Student: What part of the target's surface does this minibinder cover? The target is a DUF3859 domain-containing protein from Rhodobacterales, possibly just one domain of it, and the binder has 76 residues.

Target sequence: MFRTCLIAAFLTMSAAASAQETGGFVRPPLSDMQFGVHCDVAKNGSREEPGTVSGIINLIDQHQTVDVVTQIVPAELGISFGIGAWLDAESEPLLLEVVVSHPPMGENGQEVEIWSAPLDPGEPAVNLFTFEKPFEMVEGPWRFQLRKDDEVLLEQNFLVTPPGTVPAVQNACFSAMIMS

Starting binder sequence: MELTPEVAALAIEVLAILAEMRGSDPEDAAKEVAEAAKERGMSAETLLDILEMIAQTNPYAKKVLEYLEENPELLQ

The predicted pose of the binder on its target:
């Protein structure tokens, strides 16, 4: 009497490290990412960051989620956009550089802004650019990266477009004004 | 997809065409965006990637993308 035991070994699934047509990627020790528009971000102070066009960054709550997942960002005053990242719970704490590339901005034509982002194991880190002044709303390609030394651990590309060109953002952030 | 200055310029033109033609038959907009890509020397693949990016947040762009996928001869 034969007992036949068929063991189906499902070998490895290759985990593609790509962000699947979202214009970006995330790599270990980062375990996850988010990107898009945040409609109205509360600011809780600021710190000096000489690598930015304004010379400062605003301090914000790190436990917020994106309001609109989008690579296309309308040049609307007052919105924020960028990335969120999660550090693997088994990782050591990291200090990463945030590198934002954009078209020439301001009188000096600065194209790259850099600031520091600390990441703790298992916690989110949200890094955003806020359109606070009209000269900051430069249309064209923008890119956010998280770097450890020379290694890019996260990248997200965006296209900043004219105002009113992203219906999802208009609906989420600029609810229709009722005309009487 | 990498957003070179050339790709970004086409993407902005595509957005402008879609905004002007919103509510029109998707076939009409598909012809216009296909022509815009050809005039700039951009591949069909590049145009489709642009439309996929826009369609994430733009329902009309999604209809235009679907039309082009069903009618690939417009991209020749």
């Amino acid at each position: 009497m034969f007992r036949t035991c068929l063991i189906a070994a499902f070998l490895t699934m290759s985990a593609a490290a790509s962000a699947q047509e979202t214009g970006g990627f995330v790599r270990p020790p980062l375990s996850d990412m988010q990107f898009g528009v945040h409609c109205d971000v509360a600011k809780n102070g600021s710190r000096e960051e000489p690598g930015t066009v304004s010379g400062i960054i605003n301090l914000i709550d790190q436990h917020q989620t994106v309001d609109v997942v989008t690579q296309i960002v309308p040049a609307e005053l007052g919105i924020s956009f960028g990335i969120g990242a999660w550090l693997d719970a088994e990782s050591e704490p990291l200090l990463l550089e945030v590198v934002v590339s954009h078209p020439p901005m301001g009188e000096n034509g600065q194209e790259v802004e850099i600031w520091s982002a600390p990441l703790d194991p298992g916690e989110p880190a949200v890094n955003l650019f806020t359109f606070e002044k009209p000269f900051e709303m430069v249309e064209g390609p923008w890119r956010f990266q998280l770097r450890k030394d020379d290694e890019v651990l996260l990248e997200q590309n965006f296209l900043v477009t004219p105002p009113g060109t992203v219906p999802a953002v208009q609906n989420a952030c600029f609810s229709a004004m009722i005309m009487s | 997809m990498e957003l070179t200055p050339e790709v970004a310029a086409l993407a902005i033109e595509v957005l402008a065409i879609l905004a002007e033609m919103r509510g029109s038959d998707p076939e009409d907009a598909a012809k216009e965006v296909a022509e815009a890509a050809k005039e700039r020397g951009m591949s069909a693949e590049t145009l489709l990637d642009i439309l996929e990016m826009i369609a994430q947040t733009n329902p009309y762009a999604k209809k235009v993308l679907e039309y082009l996928e069903e009618n690939p001869e417009l991209l020749q």

Tutor: It covers a patch of strands and neighboring loops. Binder L3, in a loop, lies against target N157, F158 and L159. From binder helix 1, A8 meets target P141 and L15 meets T161. From helix 3, M53 and I54 rest on target I72, while Q56 hydrogen-bonds to the backbone of target E21 and T57 touches A168. All structures and binding changes here are computed rather than measured, reflecting how a model scores each variant's predicted interface.

Student: What does A to K at position 16 do?

Tutor: Predicted affinity increases, and this design becomes the running best. Alanine, on helix 1, has no consistent target contact, whereas lysine just reaches target P162. A long side chain with a charged tip may suit this edge of the interface, where it could brush the proline and still reach water.

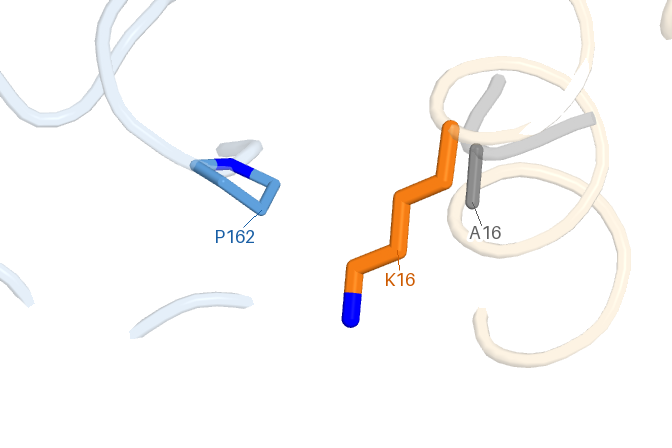
A to K at position 16, with the old side chain gray, the new one orange and target P162 blue. Dashes in these pictures mark polar contacts in a single prediction; some don't hold up in repeat predictions, and the text doesn't count them.

Student: With K16 carried forward, what about L to M at position 3?

Tutor: That design scores below the running best. Leucine lightly touches target P141, N157, F158 and L159, while methionine grazes only P141 and L159. Both are hydrophobic, but the slimmer, more flexible methionine seems to cover these strands less well.

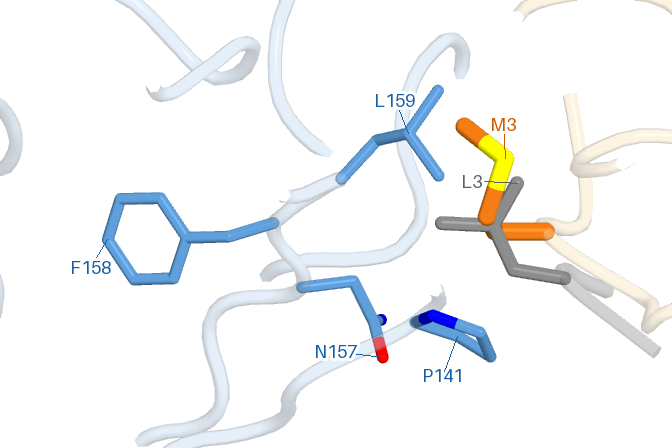
L to M at position 3, beside target P141, N157, F158 and L159.

Student: And K to L at position 16?

Tutor: It is predicted to be strongly deleterious. Lysine skims target P162, but with leucine the binder cannot be placed reliably, so there are no new contacts to interpret. A branched, nonpolar side chain may be a poor match for a partly exposed position.

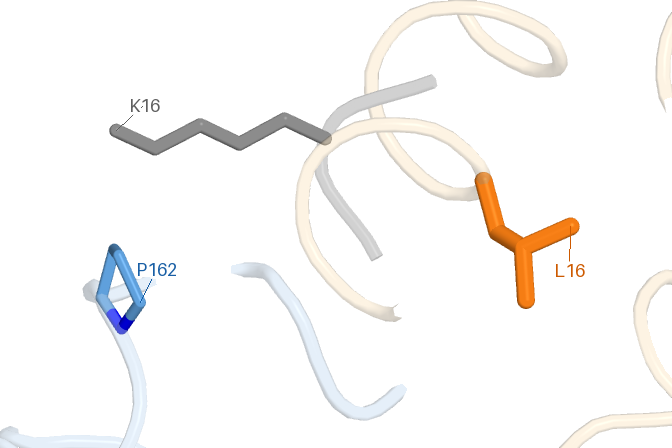
K to L at position 16, overlaid on the earlier design's pose near target P162.

Student: How does I to L at position 12 fare?

Tutor: It is inferior by the score. Isoleucine, on helix 1, sits against target P162, and leucine meets T161 instead. The two are the same size but branch at different carbons, which suggests that shape matters for fitting against the proline ring.

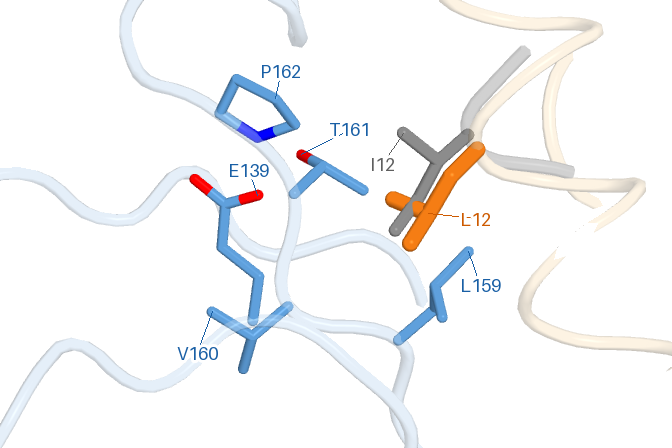
I to L at position 12, with target E139 and L159 through P162.

Student: What about the same exchange on helix 3, I to L at position 54?

Tutor: This substitution is predicted to be neutral. Either residue rests on target I72, and binder L15 gains a contact with target T165. The site appears to accept both hydrophobic shapes, and the running best keeps I54.

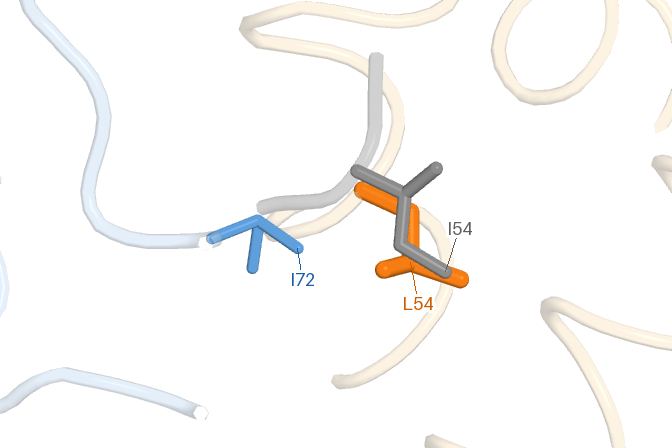
I to L at position 54, next to target I72.

Student: What happens with I to K at position 12?

Tutor: Predicted affinity decreases sharply. Isoleucine's fit against target P162 gives way to a complex with no dependable arrangement. One likely difficulty is that lysine brings a charge to a nonpolar contact, where shedding its surrounding water is costly.

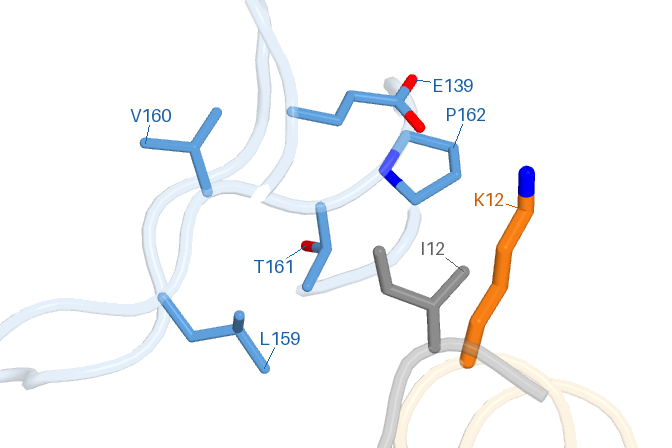
I to K at position 12, near target E139, L159 and P162.

Student: And L to W at position 15?

Tutor: The design scores far below the running best. Leucine lies against target T161, but the tryptophan variant has no trustworthy docking position. Its large double ring may need more room than there is between helix 1 and the target.

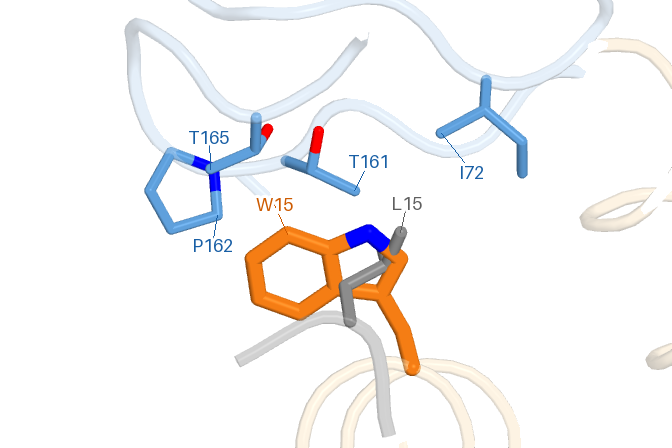
L to W at position 15, among target I72, T161, P162 and T165.

Student: How about A to L at position 8?

Tutor: That is far inferior by the score. Alanine's methyl group sits directly on target P141, and with leucine the binder's placement becomes uncertain. The helix probably approaches so closely here that a longer side chain pushes the surfaces apart.

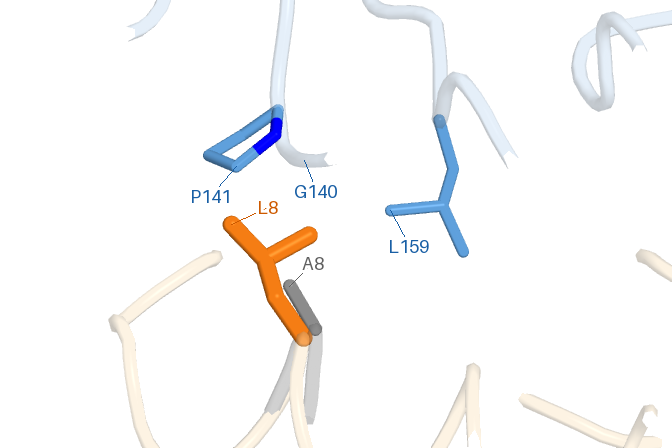
A to L at position 8, superimposed on the earlier pose with target G140, P141 and L159.

Student: What does I to R at position 12 give?

Tutor: A large decrease in predicted affinity. Where isoleucine meets target P162, arginine yields no reliable complex to inspect. Target E139 is nearby, yet neither positive residue benefits, so a neighboring acid apparently does not make up for losing the hydrophobic fit.

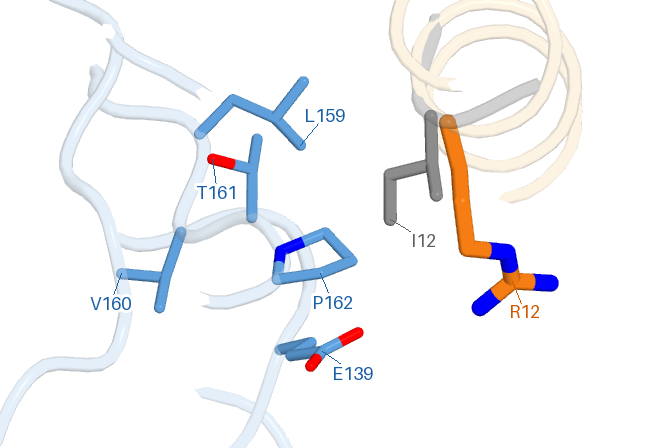
I to R at position 12, laid onto the earlier pose beside target E139, L159 and P162.

Student: And L to G at position 3?

Tutor: The substitution is predicted to be highly deleterious. Leucine has light contacts with target P141 and N157 through L159, while the glycine variant has no well-defined binding position. Glycine removes the side chain and makes the backbone more flexible, and either change could unsettle this loop.

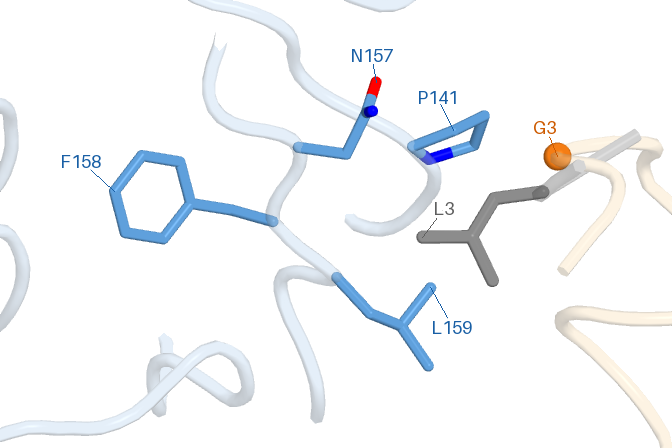
L to G at position 3, facing target P141, N157, F158 and L159.

Student: What about N to Y at position 58?

Tutor: It scores below the running best. This binder loop residue lies against target P167 as either asparagine or tyrosine. Aromatic rings often pair well with proline, and the contacts do not explain the decline.

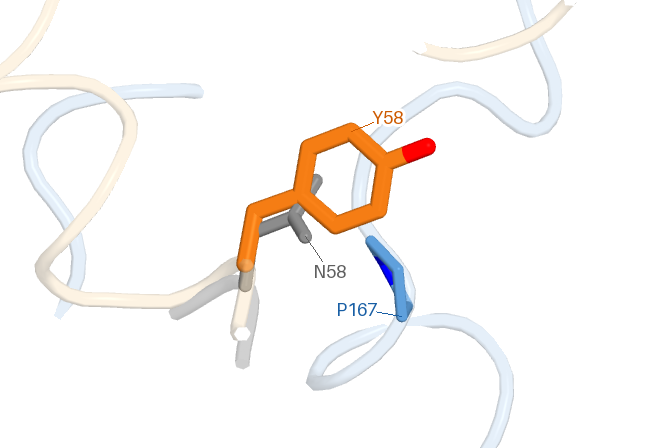
N to Y at position 58, alongside target P167.

Student: How does I to R at position 54 compare?

Tutor: Predicted affinity decreases greatly. Isoleucine makes a hydrophobic contact with target I72, whereas arginine leaves the binding arrangement unresolved. Since leucine is tolerated here, arginine's charge or extra length is the probable obstacle.

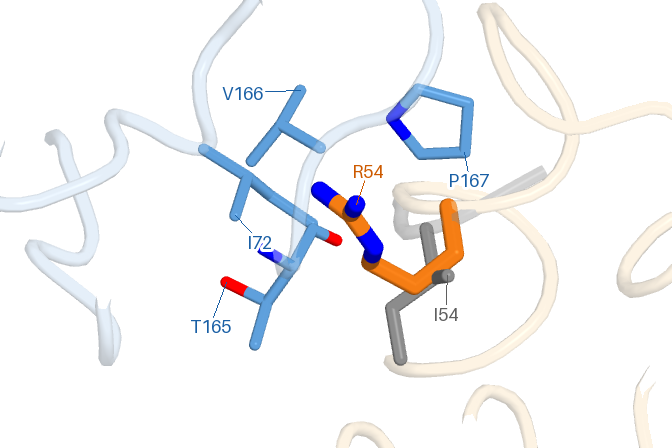
I to R at position 54, overlaid on the earlier pose with target I72, T165, V166 and P167.

Student: And I to W at position 12?

Tutor: By the score, it is far inferior. Tryptophan keeps isoleucine's contact with target P162 and also reaches T165, but the binder shifts, and its L15 loses contact with target T161. The ring seems to make room for itself at the expense of the surrounding fit.

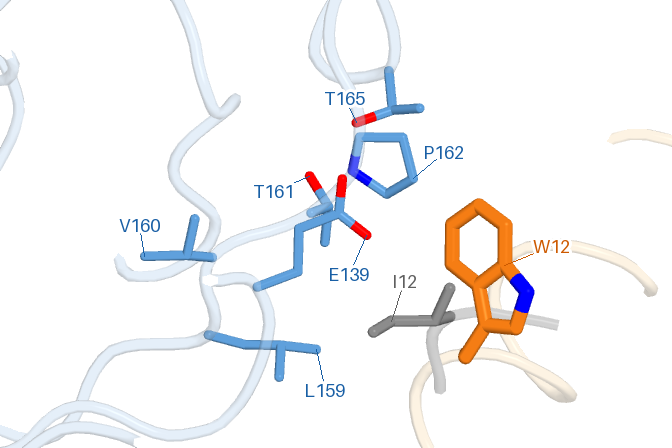
I to W at position 12, with target L159, T161, P162 and T165.

Student: What comes of M to V at position 53?

Tutor: It is predicted to be deleterious. Methionine spans target Q71 and I72, while the shorter valine meets only I72. Elsewhere, binder L15 gains target T165, binder K16 settles against P162, and binder T57 forms a backbone hydrogen bond with A168. Those gains apparently do not offset the reduced coverage at position 53.

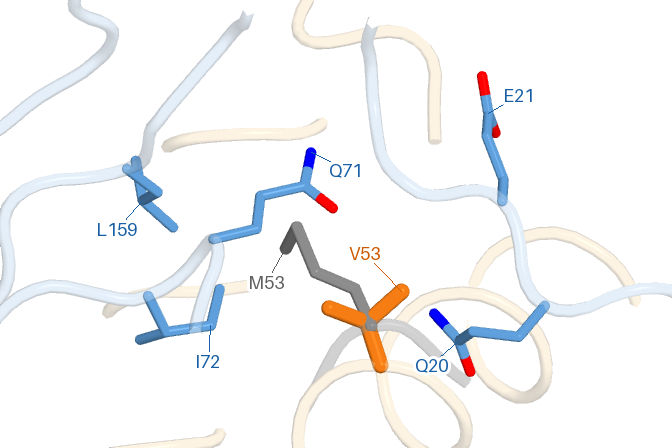
M to V at position 53, near target E21, Q71, I72 and L159.

Student: And M to T at position 53?

Tutor: That design scores about level with the running best, so M53 stays. Threonine touches both target Q71 and I72, as methionine does. The L15 and T57 gains seen with valine recur, while binder I54 loses its contact with target I72. Threonine resembles valine in shape, so its hydroxyl may be what suits the polar Q71.

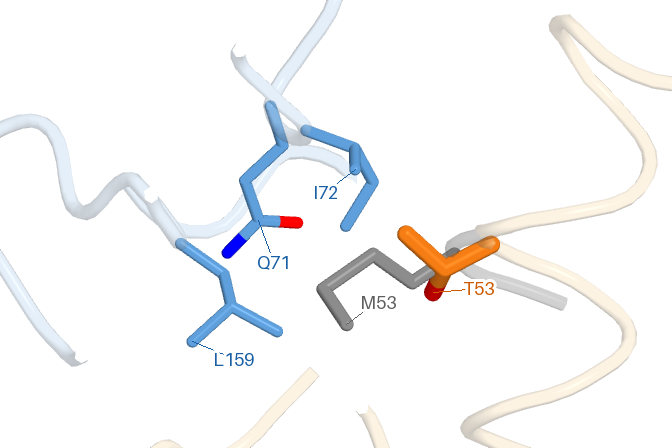
M to T at position 53, beside target Q71, I72 and L159.

Student: What about M to S at position 53?

Tutor: It scores far below the running best. Of methionine's two partners, serine loses target Q71 and only grazes I72. It has threonine's hydroxyl without the methyl group, suggesting that this position also needs some nonpolar bulk.

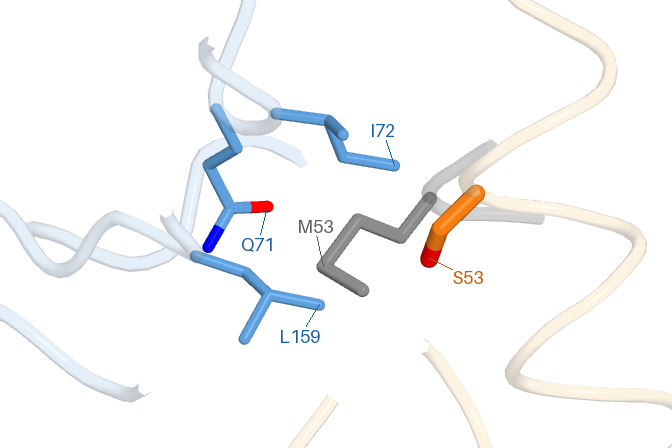
M to S at position 53, with target Q71, I72 and L159.

Student: How does L to F at position 3 fare?

Tutor: Predicted affinity increases greatly, and F3 joins K16 in the running best. Leucine's glancing contacts become firmer ones with target P141, F158 and L159. A broad, rigid ring plausibly covers this hydrophobic patch better than leucine, methionine or glycine can. In addition, binder M1 makes a backbone hydrogen bond to target Q71, and binder L15 reaches T165. Binder E2 comes near target E155, a potentially repulsive pairing of negative charges.

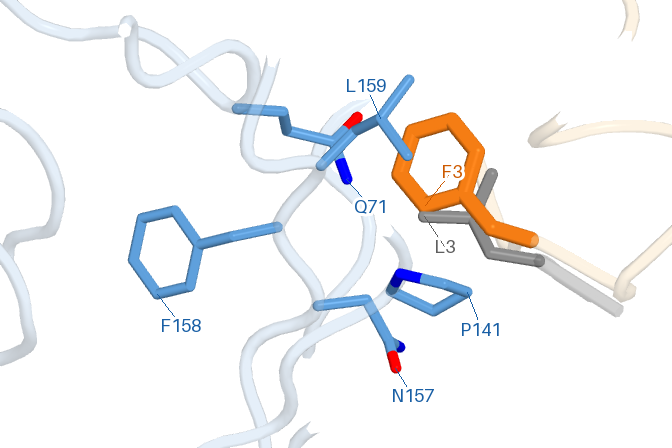
L to F at position 3, among target Q71, P141, N157, F158 and L159.

Student: From that design, what does L to V at position 15 do?

Tutor: It is predicted to be beneficial, and V15 is carried forward. Valine touches target T161 and T165 just as leucine does, while binder F3 loses its contact with P141, so the contacts alone do not explain the gain. Given the result with tryptophan, a compact side chain may let helix 1 sit more comfortably.

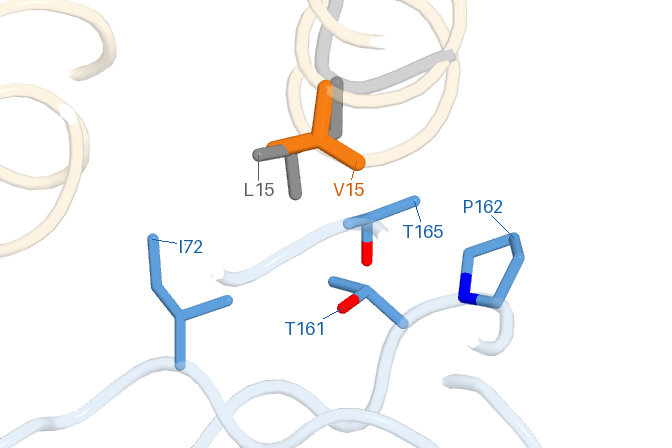
L to V at position 15, beside target I72, T161, P162 and T165.

Student: Which design is best overall?

Tutor: The one combining F3, V15 and K16. It scores far above the starting design, and its interface is predicted with confidence.

Final binder sequence: MEFTPEVAALAIEVVKILAEMRGSDPEDAAKEVAEAAKERGMSAETLLDILEMIAQTNPYAKKVLEYLEENPELLQ

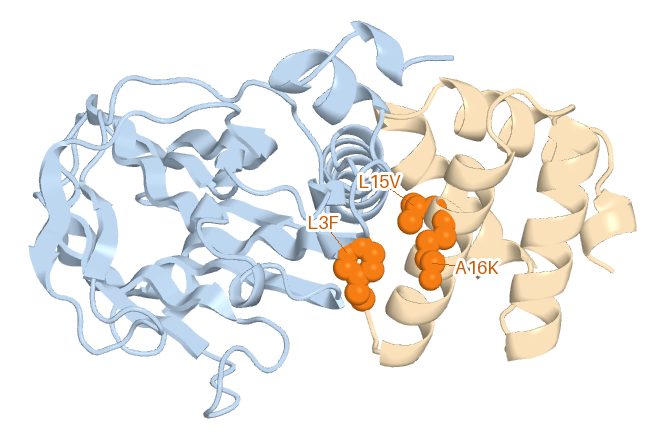
The whole final complex, with the target pale blue, the binder pale orange and the side chains that differ from the start as orange spheres.

Student: So what does this target want from a binder?

Tutor: The predictions favor a mostly hydrophobic face with carefully sized side chains. Binder position 3 does best with phenylalanine over target N157, F158 and L159. Along helix 1, they favor a small alanine at 8 against target P141, isoleucine at 12 against L159 and P162, a compact valine at 15 against T161 and T165, and lysine at 16 beside P162.

On helix 3, position 53 does best when it covers both target Q71 and I72, as methionine or threonine does, and position 54 accepts isoleucine or leucine against I72. Binder T57 pairs its backbone with target A168, and asparagine is preferred to tyrosine at 58, beside target P167.

The predictions argue against long, positively charged residues at 12 or 54, extra bulk at 8, 12 or 15, leucine at 16, and cutting position 3 down to glycine or position 53 to serine.